# A nanobody against the acyltransferase YncA

A tryptophan, set in a strand among aliphatic and charged side chains, was the landmark of this site on YncA, a bacterial L-amino acid N-acyltransferase. Nothing was measured in a lab: the structures were predicted, and each effect was judged from the modelled interface.

Target: MIRKATERDIARIVEIRNSVTENRLSDPGKITLDELRWFIANPGIFVWEQQGDVQGFCAGDPRNGNLWALFVDDAFAKRGIGTALLARACSVLEDAGHDRIWLTTDPKTRAERLYRQAGWELIGEKDDELLFELKLPGGST

Starting nanobody: QVQLVESGGGLVQAGGSLRLSCAASGFSIRGASAAWYRQAPGKEREWVAAIISSGGVTKYADSVKGRFTISRDNAKNTVYLQMNSLKPEDTAVYYCYVLDDNKYWGQGTQVTVSA

This is the structural model for those sequences.
């Protein structure tokens, strides 16, 4: 089940982010507590929870159309959680008014395969990072 | 029909500047994303810069960051690459790429930077 995160989820979110070997953020800096709090409020971080266990999370940046985070705990990989969280993050960015959204990810990872299978298009490459873009359905012309 | 035409390439001494233009016809670049790629002789094509339609976000390869600026003029239906502080290793054919509903490539323009 996907639900909106609260500050009570921060410790688990950090744990998941730090445990993932293939879907790290492109920014060399670490995720800060202030960033997590901002995204929880603007417009939300969303978590996949099953039986009280948070197993993944995502967030979109409504300011610029960035899929800011998508992480699934490695122990629960390959169960469709990433696909569901990706769809939720895209919906968040569409609701914020974006016609085209973007992300960066590491090459040759499970995340890269997920984005390609979901129809994201490669538009650039910076250092060992891929830049993908997706045109959202129903966007304005 | 749909076409991208690059211009502004040429020969320049190291430390010099060039401005590449990529004029689109047959479709509007408004709302599209664009990128520049380059290919030096004997090398694979490499990404240089992108301008993403959402929010006007720009991204650059580390080798050109601080020296090159990608921009667009929707009224002229044109994407630009301003190249400053050019180095011999910037010598390549430069290609414009525009992502709209379809993927469009230009024919390329030669940039040669002499020592």
């Amino acid at each position: 089940m996907i639900r909106k995160a609260t500050e009570r989820d921060i410790a688990r979110i950090v744990e998941i982010r730090n445990s993932v070997t293939e879907n790290r953020l492109s920014d060399p800096g670490k995720i800060t507590l202030d960033e997590l709090r901002w995204f929880i409020a603007n417009p939300g971080i969303f978590v996949w929870e099953q039986q009280g266990d948070v197993q993944g999370f995502c967030a979109g940046d409504p300011r610029n159309g960035n899929l800011w985070a998508l992480f699934v705990d490695d122990a629960f990989a390959k169960r469709g959680i990433g696909t569901a969280l990706l769809a939720r993050a895209c919906s968040v960015l569409e609701d914020a008014g974006h016609d085209r959204i973007w992300l960066t990810t590491d090459p040759k990872t499970r995340a890269e395969r997920l984005y390609r299978q979901a129809g994201w298009e490669l538009i650039g490459e910076k250092d060992d990072e891929l830049l993908f873009e997706l045109k959202l359905p129903g966007g304005s012309t | 029909q749909v076409q991208l035409v690059e211009s502004g390439g040429g020969l320049v001494q190291a430390g010099g500047s060039l401005r590449l233009s990529c004029a689109a016809s047959g479709f509007s670049i408004r709302g599209a994303s664009a990128a520049w790629y380059r290919q030096a002789p004997g090398k694979e094509r490499e990404w240089v810069a992108a301008i993403i339609s959402s929010g006007g976000v720009t991204k650059y390869a580390d080798s050109v960051k601080g020296r090159f600026t990608i921009s667009r003029d929707n009224a002229k239906n044109t994407v630009y690459l301003q190249m400053n502080s050019l180095k011999p290793e910037d010598t390549a054919v430069y290609y414009c790429y525009v992502l709209d509903d379809n993927k469009y490539w230009g024919q390329g323009t030669q940039v040669t930077v002499s020592a």

Numbering ran sequentially along each chain, without an antibody scheme. Each candidate was compared with the parent sequence, the best design up to that point.

## 1. V57->Y

Binder V57, in CDR2, rested against that tryptophan, target W102. The mutation to tyrosine was predicted to be harmful, and the original parent was kept. No reliable pose emerged, but the larger ring may have fitted poorly beside the indole.

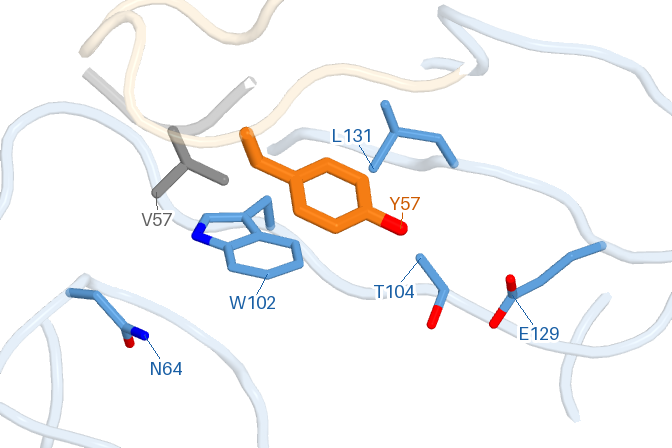
V57->Y near target N64, W102 and L131, with the old side chain gray, the new one orange and target residues blue. Only one of the repeated predictions is pictured each time, with dashes for its possible hydrogen bonds; some don't hold up in repeat predictions, and the text doesn't count them.

## 2. S33->G

In CDR1, binder S33 formed a hydrogen bond with target E133. Predicted affinity was lower with glycine, which was dropped. The binding mode became uncertain, plausibly because no hydroxyl remained to pair with the carboxylate.

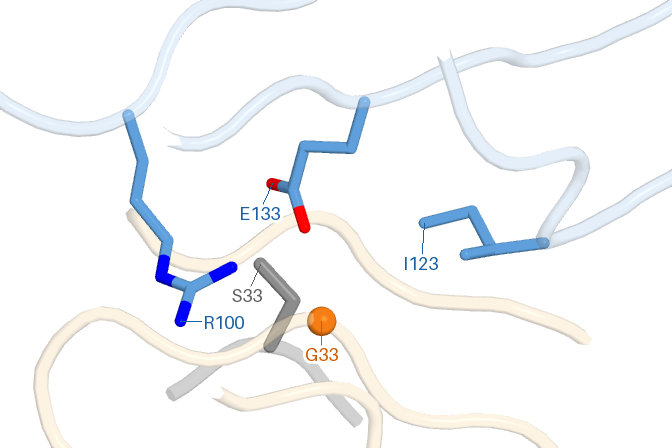
S33->G beside target R100, I123 and E133.

## 3. S33->W

The same serine, partner to target E133, next became tryptophan. This candidate underperformed badly in silico, could not be placed with confidence and was discarded. Taken with the glycine result, it suggested that the position needed a side chain both small and polar.

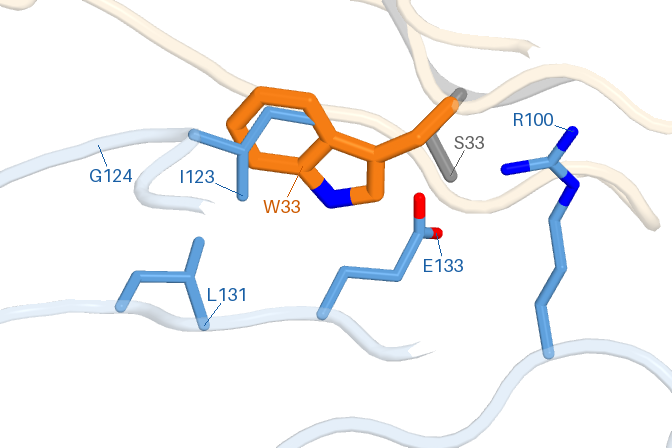
S33->W laid onto the parent's pose, with target I123, L131 and E133.

## 4. R30->L/L99->Y

Binder R30 in CDR1 had no consistent partner, while binder L99 in CDR3 lay against target E121, I123 and E133. The pair was predicted to destabilize the complex, and neither mutation was retained. The model found no dependable pose. Tyrosine may have crowded the contact, but its effect could not be separated from the loss of the arginine.

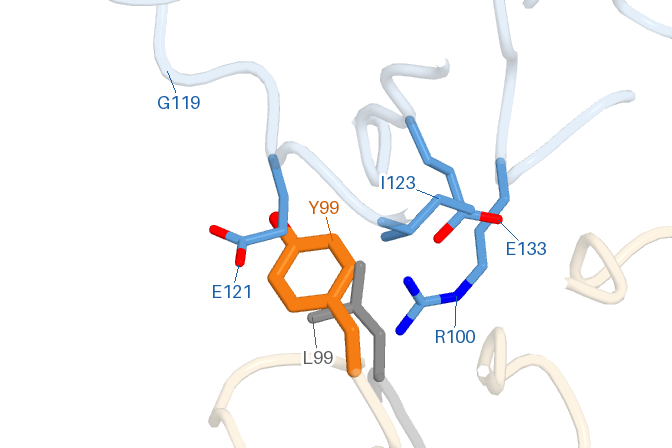
L99->Y among target E121, I123 and E133.

## 5. G55->Q/L99->I

Binder G55 in CDR2 made no lasting contact, and L99 again started against target E121, I123 and E133. Predicted affinity was much higher, and the double mutant became the parent sequence.

Binder Q55 grazed target N64 and H98. I99 packed against target I123 and E133 but no longer E121, and binder S33 gained packing with E133. The beta-branched isoleucine may have sat more snugly on the strands, or glutamine may have extended the interface; neither was tested alone.

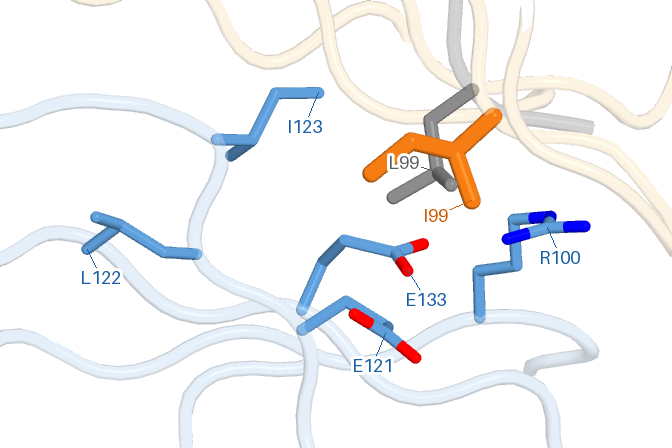
L99->I with target E121, I123 and E133.

## 6. V57->A

Alanine replaced the binder valine that leaned on target W102. The mutation was predicted to be very harmful and was not kept. No trustworthy pose remained. A methyl group probably covered too little of the indole, and since tyrosine had also lost, valine seemed well matched in size.

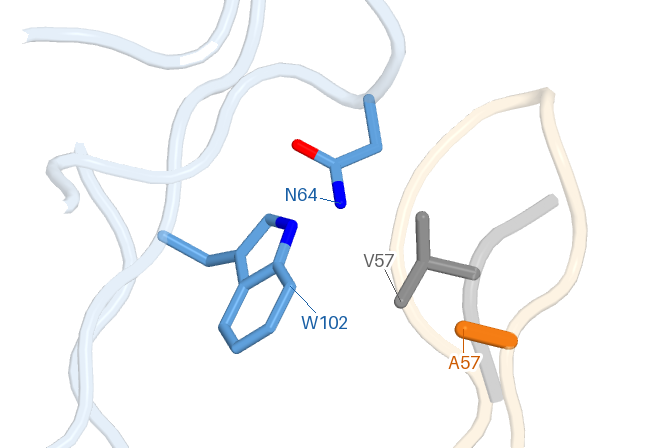
V57->A next to target N64 and W102.

## 7. S54->H/I99->W

In the parent, binder S54 hydrogen-bonded to target D99, and binder I99 contacted target I123 and E133. Together, the mutations were predicted to destabilize the complex severely, so the parent stood. With the pose unresolved, either ring could have been responsible: histidine by disrupting a short polar link, or tryptophan by overfilling the isoleucine's space.

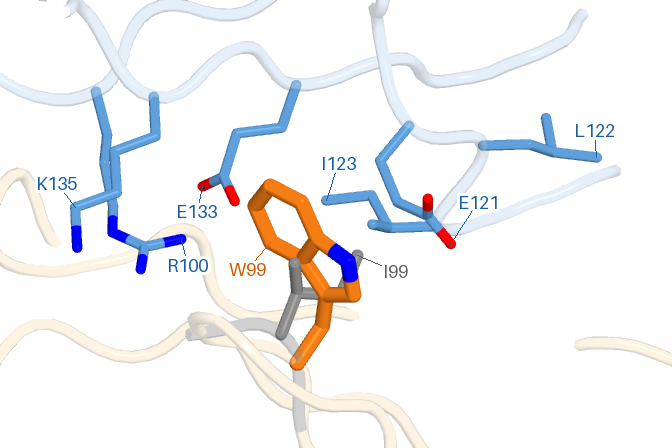
I99->W near target E121, I123, E133 and K135.

## 8. S53->W

Binder S53 in CDR2 lay against target R100. With tryptophan there, predicted affinity fell steeply, and the candidate was set aside without a credible pose. An indole can stack on arginine, but this loop probably had no room for one.

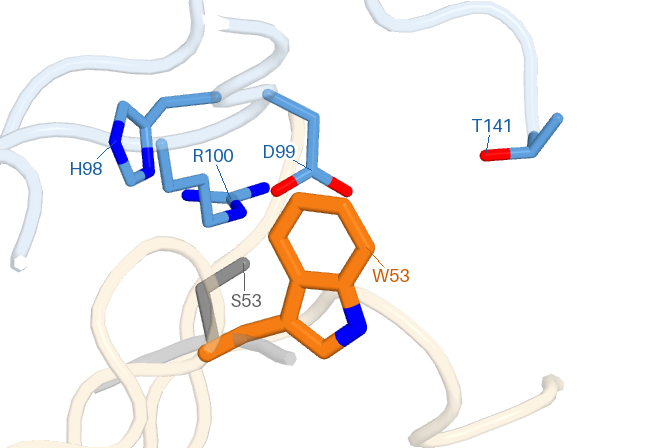
S53->W superimposed on the parent's pose, near target H98, D99 and R100.

## 9. D100->Y

Binder D100 in CDR3 hydrogen-bonded through its backbone to target R100. The tyrosine candidate fell far short of the parent in silico and was abandoned. Its placement was unreliable. Although a backbone bond can survive substitution, the mutation removed a negative charge near the arginine and may also have distorted the loop.

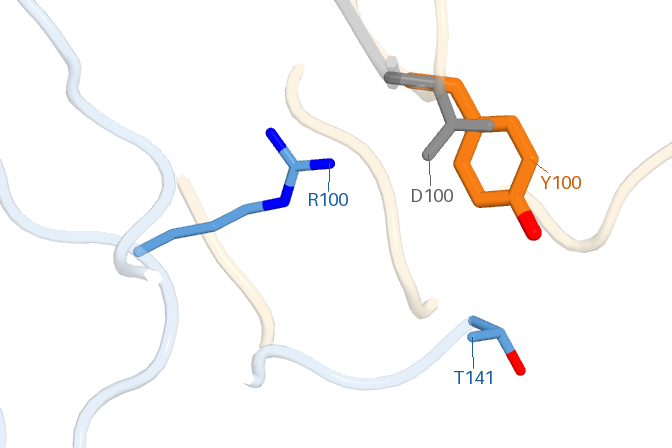
D100->Y with target R100 and T141.

## 10. G31->S

Binder G31 in CDR1 also made a backbone hydrogen bond to target R100. Serine was predicted to be helpful and joined the parent sequence. The bond persisted and no new contact appeared, so the contacts did not explain the gain. Serine may have steadied a loop that glycine left flexible.

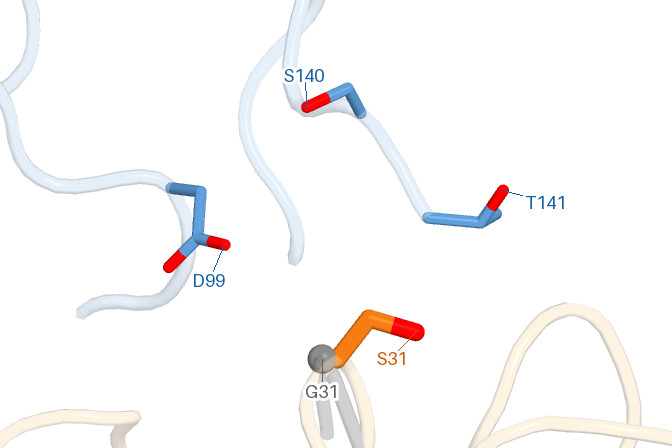
G31->S near target D99, S140 and T141.

## 11. A32->R

The neighbouring binder residue, A32, only brushed target R100. Arginine was predicted to be strongly destabilizing and was not adopted. It put a positive charge close to R100, while packing was lost between binder S33 and target E133, and between binder A35 and Y97 and target I123. Repulsion and added bulk probably shifted the nanobody on the strands.

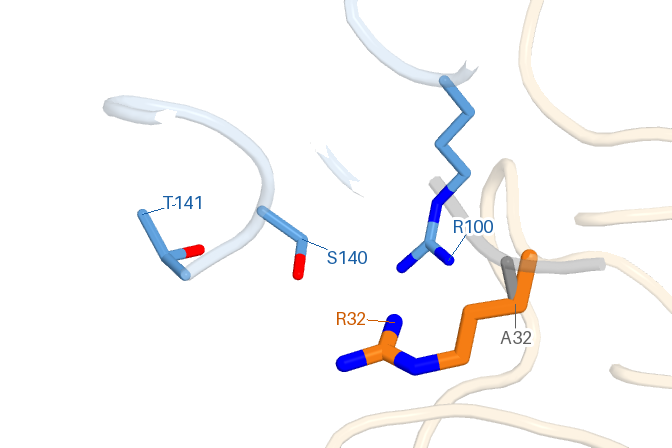
A32->R beside target R100, S140 and T141.

## 12. S31->K/I99->L

Binder S31 held the backbone bond to target R100, and I99 sat on target I123 and E133. Substituting lysine and restoring leucine gave a much lower predicted affinity, leaving the parent unchanged.

Several new contacts looked attractive. Binder K31 kept the backbone bond and formed a salt bridge with target D99, and L99 regained target E121. Binder D100 paired ionically with target R100, and Q55 packed against target H98. However, binder S33 lost its packing with target I123 and E133, and A35 with I123. Close fit there may have mattered more than added salt bridges, though neither mutation could be singled out.

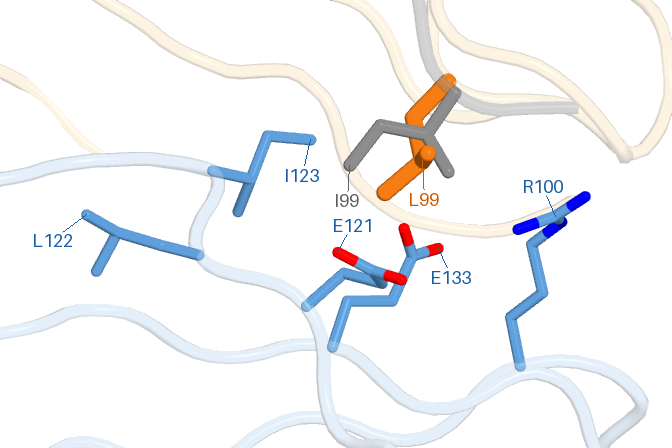
I99->L among target E121, I123 and E133.

## 13. I52->L

In CDR2, binder I52 packed against target W102 and L131. Its isomer leucine underperformed by a wide margin in silico and was not carried forward. No convincing pose was found. Because the two are similar in size and hydrophobicity, the position of the branch probably determined the fit.

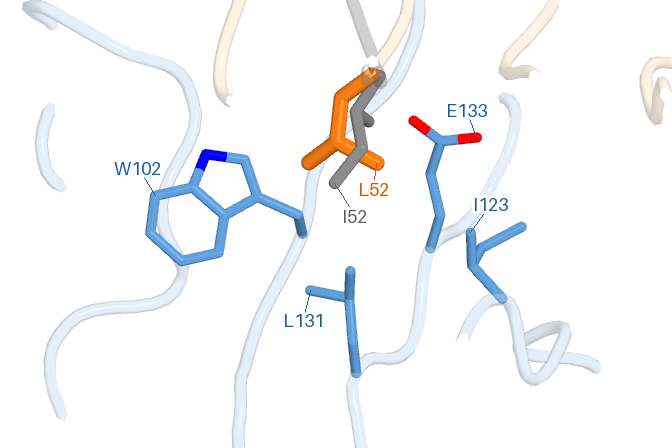
I52->L facing target W102 and L131.

## 14. S53->G

By this stage, binder S53 made only glancing contact with target R100. Glycine was predicted to stabilize the complex and entered the parent sequence.

G53 itself just skimmed target D99 and R100, but its neighbours gained contacts. Binder S54 added a backbone hydrogen bond to target D99, while Q55 bonded to the backbone of target R63 and packed against N64. Removing the side chain probably let CDR2 settle more favorably, consistent with the loss seen for tryptophan here.

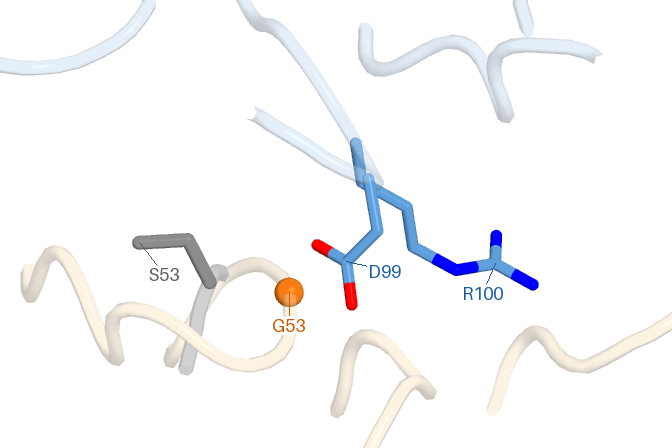
S53->G next to target D99 and R100.

## 15. S31->W

Tryptophan replaced binder S31, whose backbone bonded to target R100. The mutation was predicted to be harmless but no improvement, so serine stayed.

Binder W31 kept the bond and packed against target D99 and S140. Meanwhile, binder S33 and Y97 lost packing with target I123, and binder V57 with target N64. The gains and losses may have cancelled.

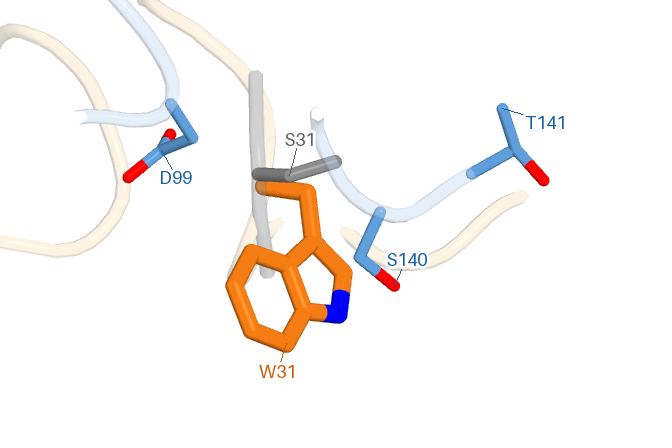
S31->W near target D99, S140 and T141.

## The resulting design

The best design was candidate 14, carrying G31->S/S53->G/G55->Q/L99->I. It far outperformed the starting nanobody in silico, and its interface was modelled with confidence.

Final sequence: QVQLVESGGGLVQAGGSLRLSCAASGFSIRSASAAWYRQAPGKEREWVAAIIGSQGVTKYADSVKGRFTISRDNAKNTVYLQMNSLKPEDTAVYYCYVIDDNKYWGQGTQVTVSA

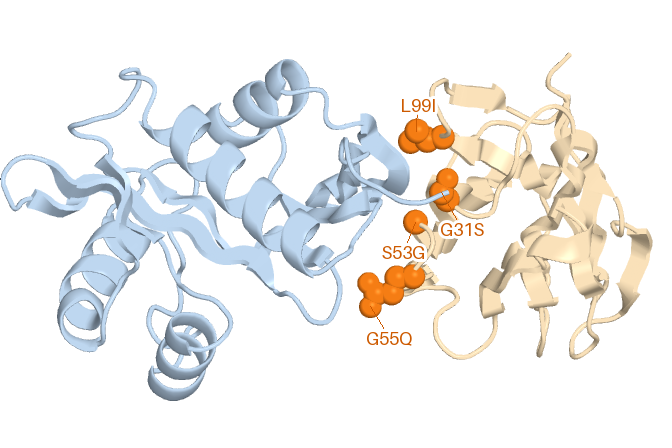
The final complex, with the target pale blue, the binder pale orange and side chains that differ from the start as orange spheres.

## What the predictions favored

The predictions favored compact, beta-branched side chains on the target's strands: binder I52 and V57 on W102, and I99, introduced together with Q55, on I123 and E133. Binder position 33 suited a small hydrogen-bond donor for target E133. Binder A35, W47, Y97 and K59, never varied, completed the packing around target I123, W102 and L131.

At the polar edge, glycine at binder position 53 appeared to help S54 and Q55 engage target D99, R63, N64 and H98. Binder S31 and D100 held target R100 through their backbones, with position 31 also tolerating tryptophan. Binder D62, D101 and K103 formed salt bridges with target K126, K135 and E121, respectively, though their value was untested.

The predictions disfavored large rings at binder positions 33, 53, 57 and 100, and possibly 54 and 99. They also argued against trimming S33 or V57, exchanging I52 for leucine, and placing arginine at position 32 beside target R100. Extra contacts brought no predicted benefit when packing on target I123 was lost.